Design review of a minibinder against MraZ

The target was the transcriptional regulator MraZ from Marinomonas sp.

Target sequence: MFRGIHQVSVDAKGRMSLPARLRDDLAQYDDDGVVVTIDPVSRCLLLYPLSEWELIQQKLDKLPTFQPQARRLQRLLVGHATDLEVDKAGRILLPAPLREFARLDKKLTILGQGKKLEIWSQEEWEAQREDYLSQDALEDLQTETMMDISL

Starting binder sequence: STPLEKKRAKEKKKRKKKFEAVLMKVKKLMEKKAKADGATAEAIQKEIFSTLFGALKKLGAEEAATKDPVLKANVERYIIRMLRLLLIFIF

Computed backbone of the complex, before any changes:
């Protein structure tokens, strides 16, 4: 399970170093790599172990694509999904289109979010964190808690 | 309060009630799915997605038709909430 907030950097070519803790967490998966895609609600990237992404892919394949919003969501998530490998130095090469989507430049924040990592520009994360602290977070949290309890 | 403020409050309350109705429908479908076998559970899952994407489509149409910036922002908030609910079932 991925946890914590990690400060890292990305170089001009798009290489981002994974902290040792997160590399250890990834090693718990018997996977050849990771998948990175966009977040449909935030300006960040989502990183999954390959095996976790395959479960998500199966759910996306079952969406009711006759509905335009379902097809749009599928195109956004699957269309930006990119298979990547962690190199010997513990780095991931982020493609330019994904870096442009999330406005990634130099300083990044990685969030461990259970089965996934979120990759943010440090600036975008700090802006989003202020929004979380000042918004109707109780109402959103109550909705998610209610659904978890029901399951 | 002004007539404009009363109209805005009425529309926001109506939208909140519609959102809560979607939540309750989805919750009931999840309860039914938990008791169902494979084929029936799969059909219920498709109904959950159809319900959520249908609601999202209606909110999108409301947002596009709304010119009052306060009400437009309120619709956008519920679009985000509906999308986050959808993502719980995907992720």
């Amino acid at each position: 399970m991925f946890r914590g907030i990690h400060q890292v950097s990305v170089d001009a070519k798009g290489r981002m170093s994974l902290p040792a803790r997160l590399r250890d967490d990834l090693a718990q998966y018997d996977d050849d790599g990771v998948v990175v895609t966009i977040d449909p609600v935030s300006r960040c990237l989502l990183l999954y172990p390959l095996s976790e992404w395959e479960l998500i892919q199966q759910k996306l394949d079952k969406l009711p694509t006759f509905q335009p919003q379902a097809r749009r969501l599928q195109r956004l998530l699957v269309g930006h999904a990119t298979d990547l490998e962690v190199d010997k130095a513990g780095r991931i090469l982020l493609p330019a289109p994904l870096r442009e989507f999330a406005r990634l430049d130099k300083k990044l924040t990685i969030l461990g979010q259970g089965k996934k990592l979120e990759i943010w520009s440090q600036e975008e994360w700090e802006a989003q964190r202020e929004d979380y602290l000042s918004q109707d977070a109780l109402e959103d949290l109550q909705t998610e808690t209610m659904m978890d309890i029901s399951l | 309060s002004t007539p404009l403020e009363k109209k805005r409050a009425k529309e926001k309350k109506k939208r909140k009630k519609k959102f809560e109705a979607v939540l309750m429908k989805v919750k009931k479908l999840m309860e039914k799915k938990a008791k169902a076998d494979g084929a029936t559970a799969e059909a219920i899952q498709k109904e959950i997605f159809s319900t959520l994407f249908g609601a999202l489509k209606k909110l999108g149409a409301e947002e596009a038709a709304t010119k009052d910036p306060v009400l437009k922002a309120n619709v956008e908030r519920y679009i985000i909430r509906m999308l986050r609910l959808l993502l719980i079932f995907i992720f």

Every structure and outcome described here was predicted, and none was measured.

Predicted binding under Ser50→Ile, in the binder's second helix, was improved. The starting binder could not be placed reliably on the target, whereas Ile50 lay against target Pro64, Phe66 and Gln67, with a backbone hydrogen bond to Gln67. A branched hydrocarbon probably suited this largely nonpolar loop better than a small hydroxyl. This design became the running best.

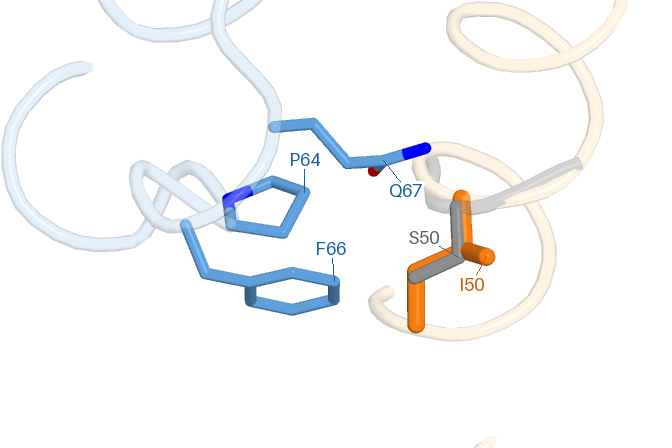
Ser50→Ile, with the old side chain gray, the new one orange, and target Pro64, Phe66 and Gln67 blue. Throughout, dashed lines are the polar contacts of just the one model drawn; the text follows the consensus of the predictions, so the two can differ.

With Leu23→Phe and Arg81→Met applied, modelled binding was greatly reduced. Leu23, in the first helix, had touched target Thr143, Met146 and Met147. Arg81, in the third, had formed a salt bridge with target Asp140 and hydrogen bonds to Thr143 and the Glu139 backbone. The new complex was too uncertain to apportion blame, and neither mutation was kept.

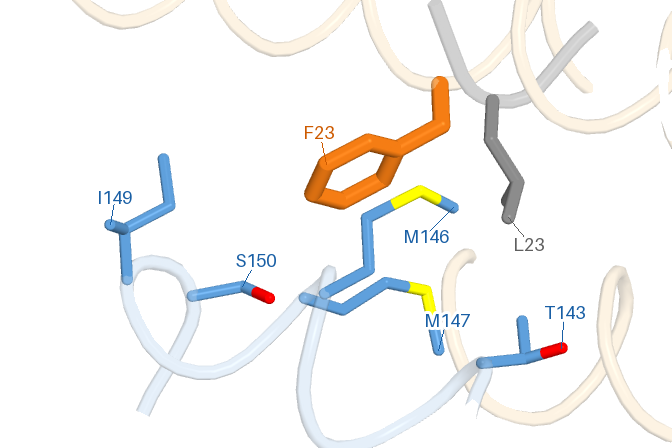
Leu23→Phe beside target Thr143, Met146, Met147 and Ile149.

Together, Met30→Arg and Phe53→Tyr lowered predicted binding sharply and were discarded. Met30, in the first helix, had contacted target Ile149, while Phe53, in the second, had nestled among target Leu63, Pro64, Gln67, Gln69, Ala70 and Leu73. Both mutations put polar groups where nonpolar ones had packed, a plausible cost, although no dependable binding arrangement remained to inspect.

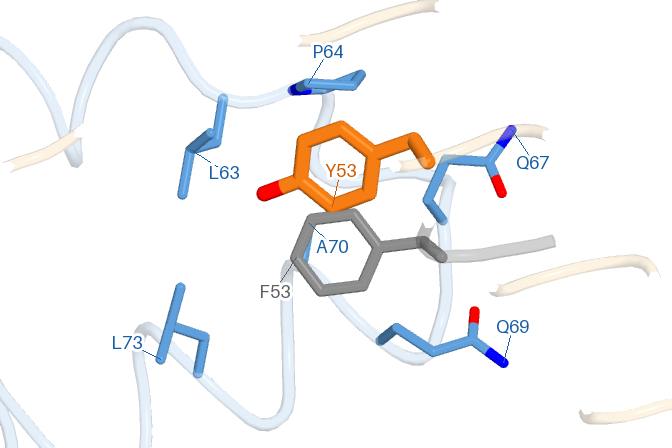
Phe53→Tyr among target Leu63, Pro64, Ala70 and Leu73.

The sequence containing Val26→Leu and Arg81→Tyr was predicted to bind far more loosely and was also dropped. Val26, in the first helix, had rested on target Met147. Leucine may have crowded that contact, or tyrosine may have fitted poorly beside target Asp140, but the binder's placement was again unresolved.

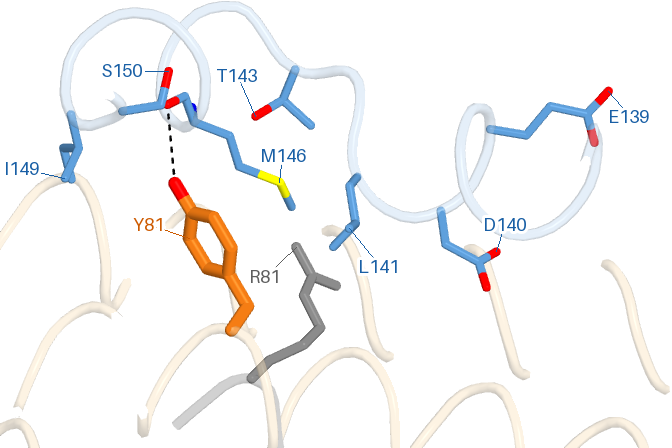
Arg81→Tyr near target Glu139, Asp140 and Thr143.

When Gly60→Glu was introduced into the second helix, computed binding improved. Glycine had made no lasting contact, whereas glutamate formed a hydrogen bond with target Gln69 and a salt bridge with Arg72. These apparently outweighed a lost contact between binder Leu23 and target Met147. Glu60 joined the running best.

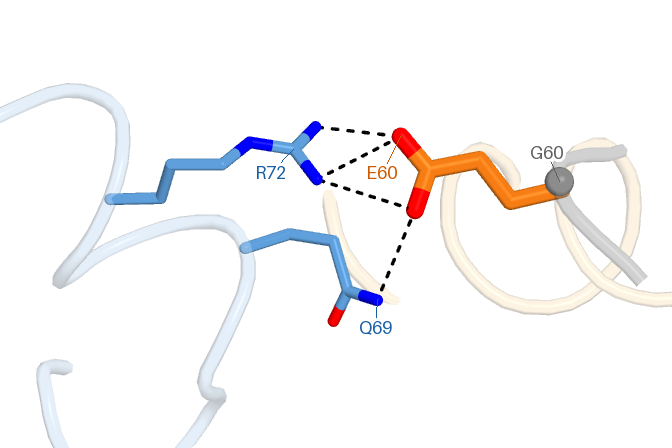
Gly60→Glu with target Gln69 and Arg72.

Expected binding under Ala64→Glu, a turn farther along that helix, was essentially preserved. Neither side chain engaged the target consistently, so this glutamate seemingly had no partner there. It was not adopted.

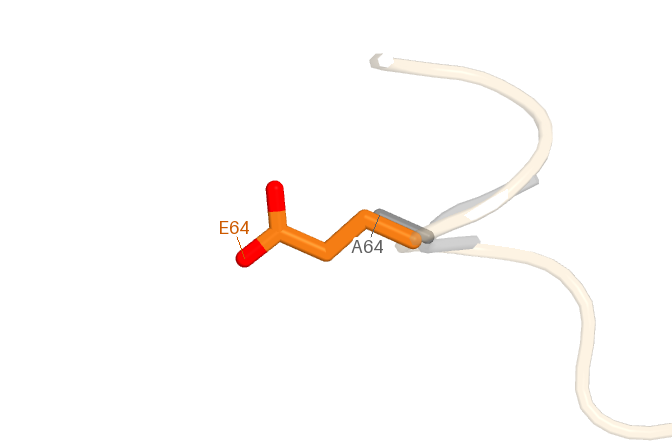
Ala64→Glu, with no target residue near enough to draw.

With Ile90→Leu applied at the end of the third helix, predicted binding was reduced. Isoleucine had touched target Leu60; leucine reached Lys59 and Leu63 as well, and made a backbone hydrogen bond to Lys59. The added contacts did not explain the decline. Ile90 stayed.

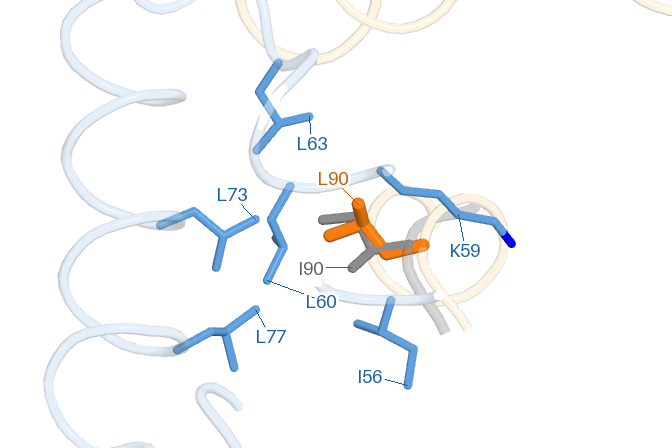
Ile90→Leu beside target Lys59, Leu60 and Leu63.

Next, Lys46→Gln and Ile88→Ser raised modelled binding. In the second helix, Lys46 had only grazed target Pro64, while glutamine hydrogen-bonded to the backbone of target Lys62 and perhaps relieved repulsion between the lysines. In the third helix, position 88 traded packing against target Glu144 for a faint contact with Leu151. Binder Leu23 also shifted from target Thr143 and Met146 to Met147 and Ile149. Neither mutation could be credited alone, and both entered the running best.

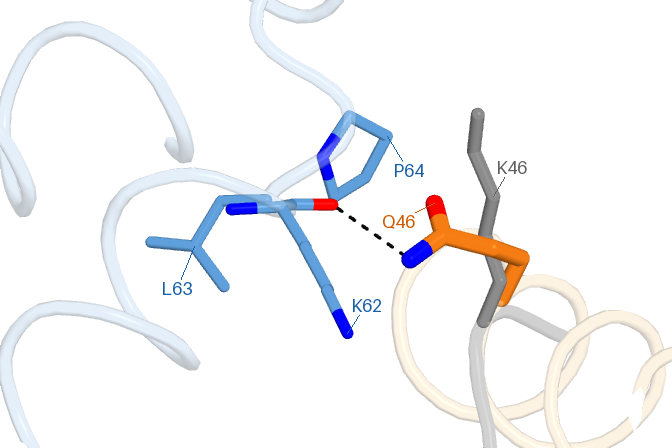
Lys46→Gln alongside target Lys62, Leu63 and Pro64.

The design containing Phe49→Tyr and Arg81→Met was predicted to bind about as tightly as the running best. Tyr49, in the second helix, kept the ring's contacts with target Leu63 and Pro64. Met81 gave up salt bridges to target Asp140 and Glu144 but lay against both. This tolerance cast suspicion on Phe23 in the earlier pairing with Met81, though the surrounding sequence had since changed. Neither mutation was retained.

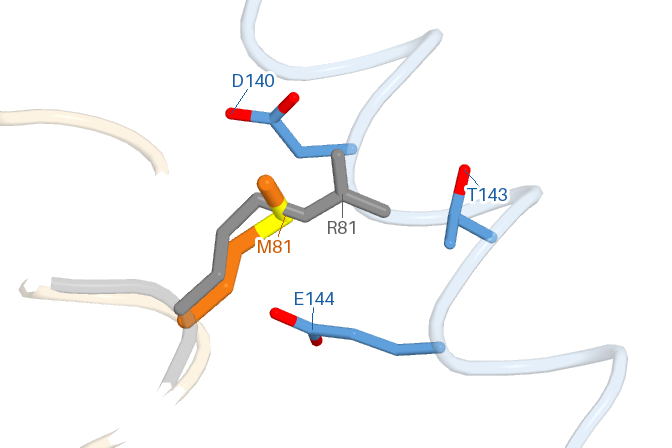
Arg81→Met near target Asp140, Thr143 and Glu144.

When Phe53→Leu and Leu87→Val were introduced, computed binding weakened. Leu53 no longer reached target Leu63 or Leu73, and Val87, in the third helix, kept target Leu73 but lost Pro40 and Val41. The smaller side chains probably left the interface underfilled, and both were set aside.

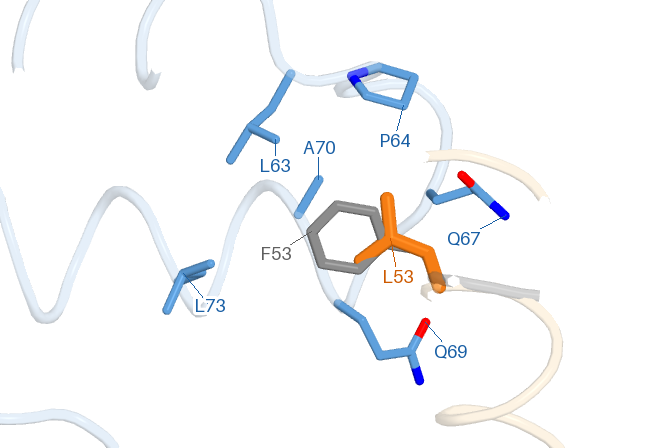
Phe53→Leu among target Leu63, Pro64, Ala70 and Leu73.

Predicted binding under Ile50→Asn and Phe89→Tyr was severely impaired. Asn50 hydrogen-bonded to target Gln67 but lost isoleucine's packing against Pro64 and Phe66. Position 89, in the third helix, merely skimmed the target with either ring, so the lost nonpolar packing was the likelier cause. Both were rejected.

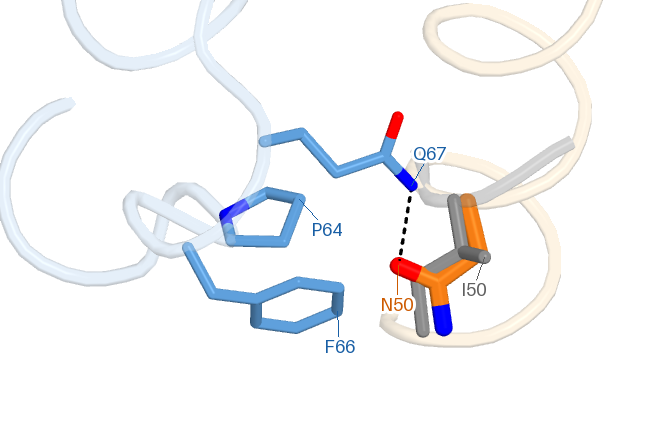
Ile50→Asn beside target Pro64, Phe66 and Gln67.

With Lys57→Gly and Phe91→Leu applied, modelled binding was enhanced. Lys57, in the second helix, had leaned on target Gln69, which glycine scarcely reached. At the binder's C-terminus, Leu91 kept target Tyr48 and Ile56 but gave up Leu46 and Leu77. These diminished contacts did not account for the gain. Both mutations passed into the running best.

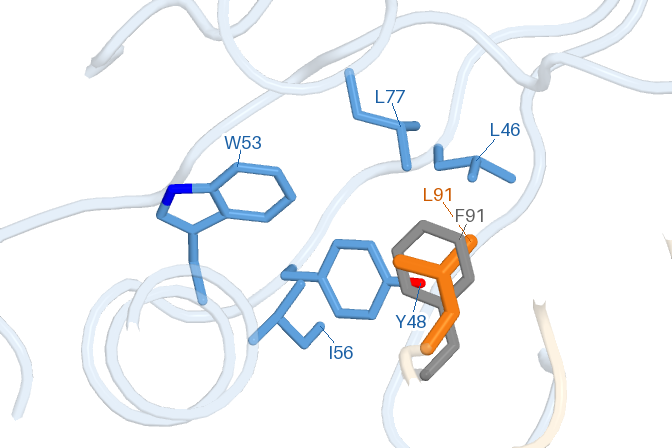
Phe91→Leu near target Leu46, Tyr48, Ile56 and Leu77.

In the third helix, Leu85→Val kept expected binding roughly steady. Leucine had brushed target Ile149, and valine brushed both Ile149 and Leu151, suggesting a peripheral position. Leu85 remained.

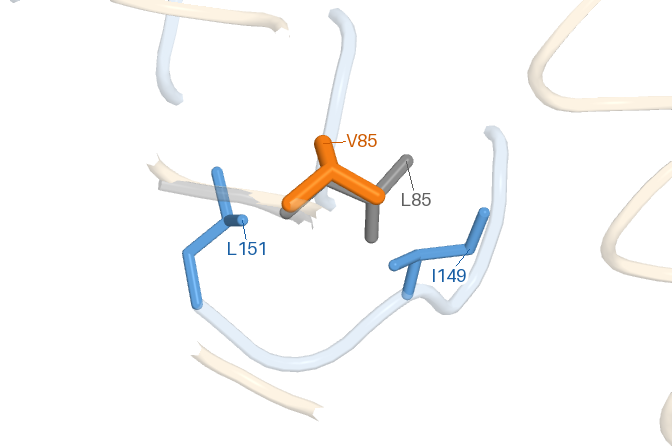
Leu85→Val with target Ile149 and Leu151.

The sequence containing Leu23→Asn and Ile80→Lys was predicted to bind with much the same tightness. Asn23 lost leucine's packing against target Met147 and Ile149, and Lys80, in the third helix, lost a marginal contact with target Val41. Those contacts appeared dispensable here, but neither mutation was carried forward.

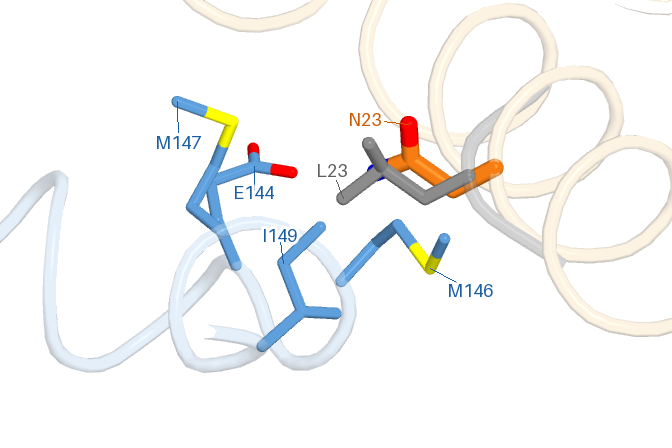
Leu23→Asn beside target Met146, Met147 and Ile149.

When Glu31→Lys and Leu91→Met were introduced, computed binding stayed about the same. Position 31, in the first helix, had no persistent target contact with either charge. Met91 regained target Leu46 and Leu77, which phenylalanine had also reached, without evident benefit. The running best was unchanged.

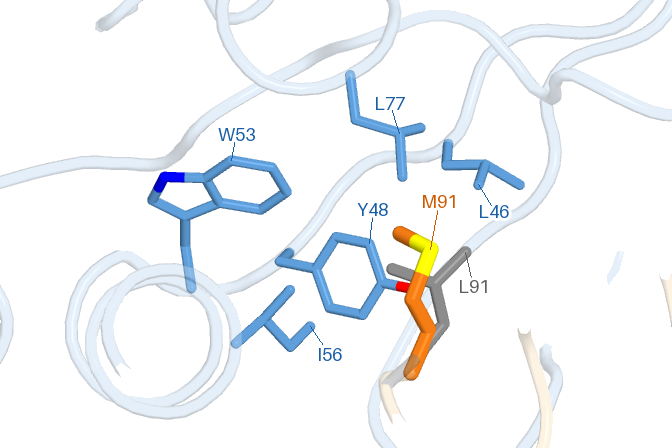
Leu91→Met near target Leu46, Tyr48, Ile56 and Leu77.

Predicted binding under Arg84→Lys and Ile90→Val was largely preserved. Lys84, in the third helix, rested on target Val41 as arginine had, while Val90 held target Leu60 and released Leu63. Valine shares isoleucine's branching near the backbone, which might explain why it was tolerated where leucine was not. Neither mutation was kept.

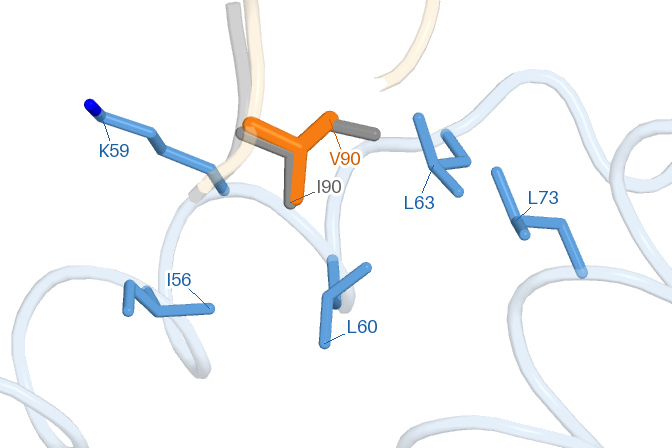
Ile90→Val beside target Lys59, Leu60 and Leu63.

The best design overall combined Lys46→Gln, Ser50→Ile, Lys57→Gly, Gly60→Glu, Ile88→Ser and Phe91→Leu. It was predicted to bind far better than the starting binder, with a confidently modelled interface.

Final binder sequence: STPLEKKRAKEKKKRKKKFEAVLMKVKKLMEKKAKADGATAEAIQQEIFITLFGALGKLEAEEAATKDPVLKANVERYIIRMLRLLLSFIL

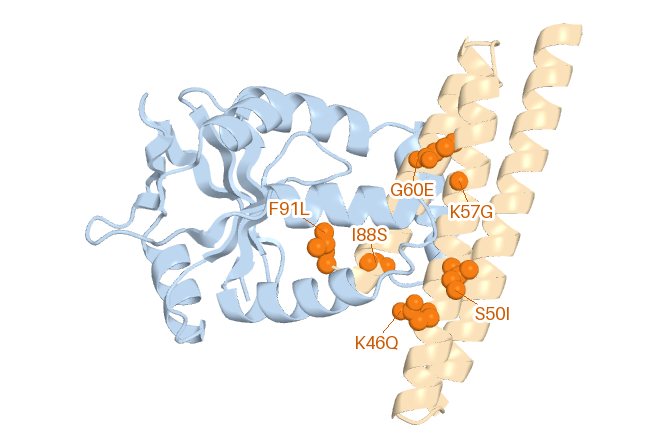
The final complex, with the target pale blue, the binder pale orange and side chains that differ from the start as orange spheres.

Taken together, the predictions favored a nonpolar face on the binder's second helix against the target's Leu63 to Leu73 stretch: an aromatic ring at 49, isoleucine at 50 and phenylalanine at 53. Polar partners flanked it, with Glu60 meeting target Gln69 and Arg72, and Glu42 and Gln46 meeting target Lys62. Only the gains from Ile50 and Glu60 were isolated. Toward the binder's C-terminus, the favored design placed aliphatic side chains at 87, 90 and 91 against target Pro40, Tyr48, Ile56, Leu60 and Leu73, and arginines at 77 and 81 by the acidic patch around target Asp140, although methionine was tolerated at 81.

The predictions argued against small polar residues at 50 and leucine at 90. Less certainly, because the mutations came in pairs, they disfavored replacing Phe53, shortening Leu87, enlarging residues 23 or 26, and placing arginine at 30 or tyrosine at 81. The substitutions tried at binder positions 31, 64, 80, 84 and 85 made little apparent difference.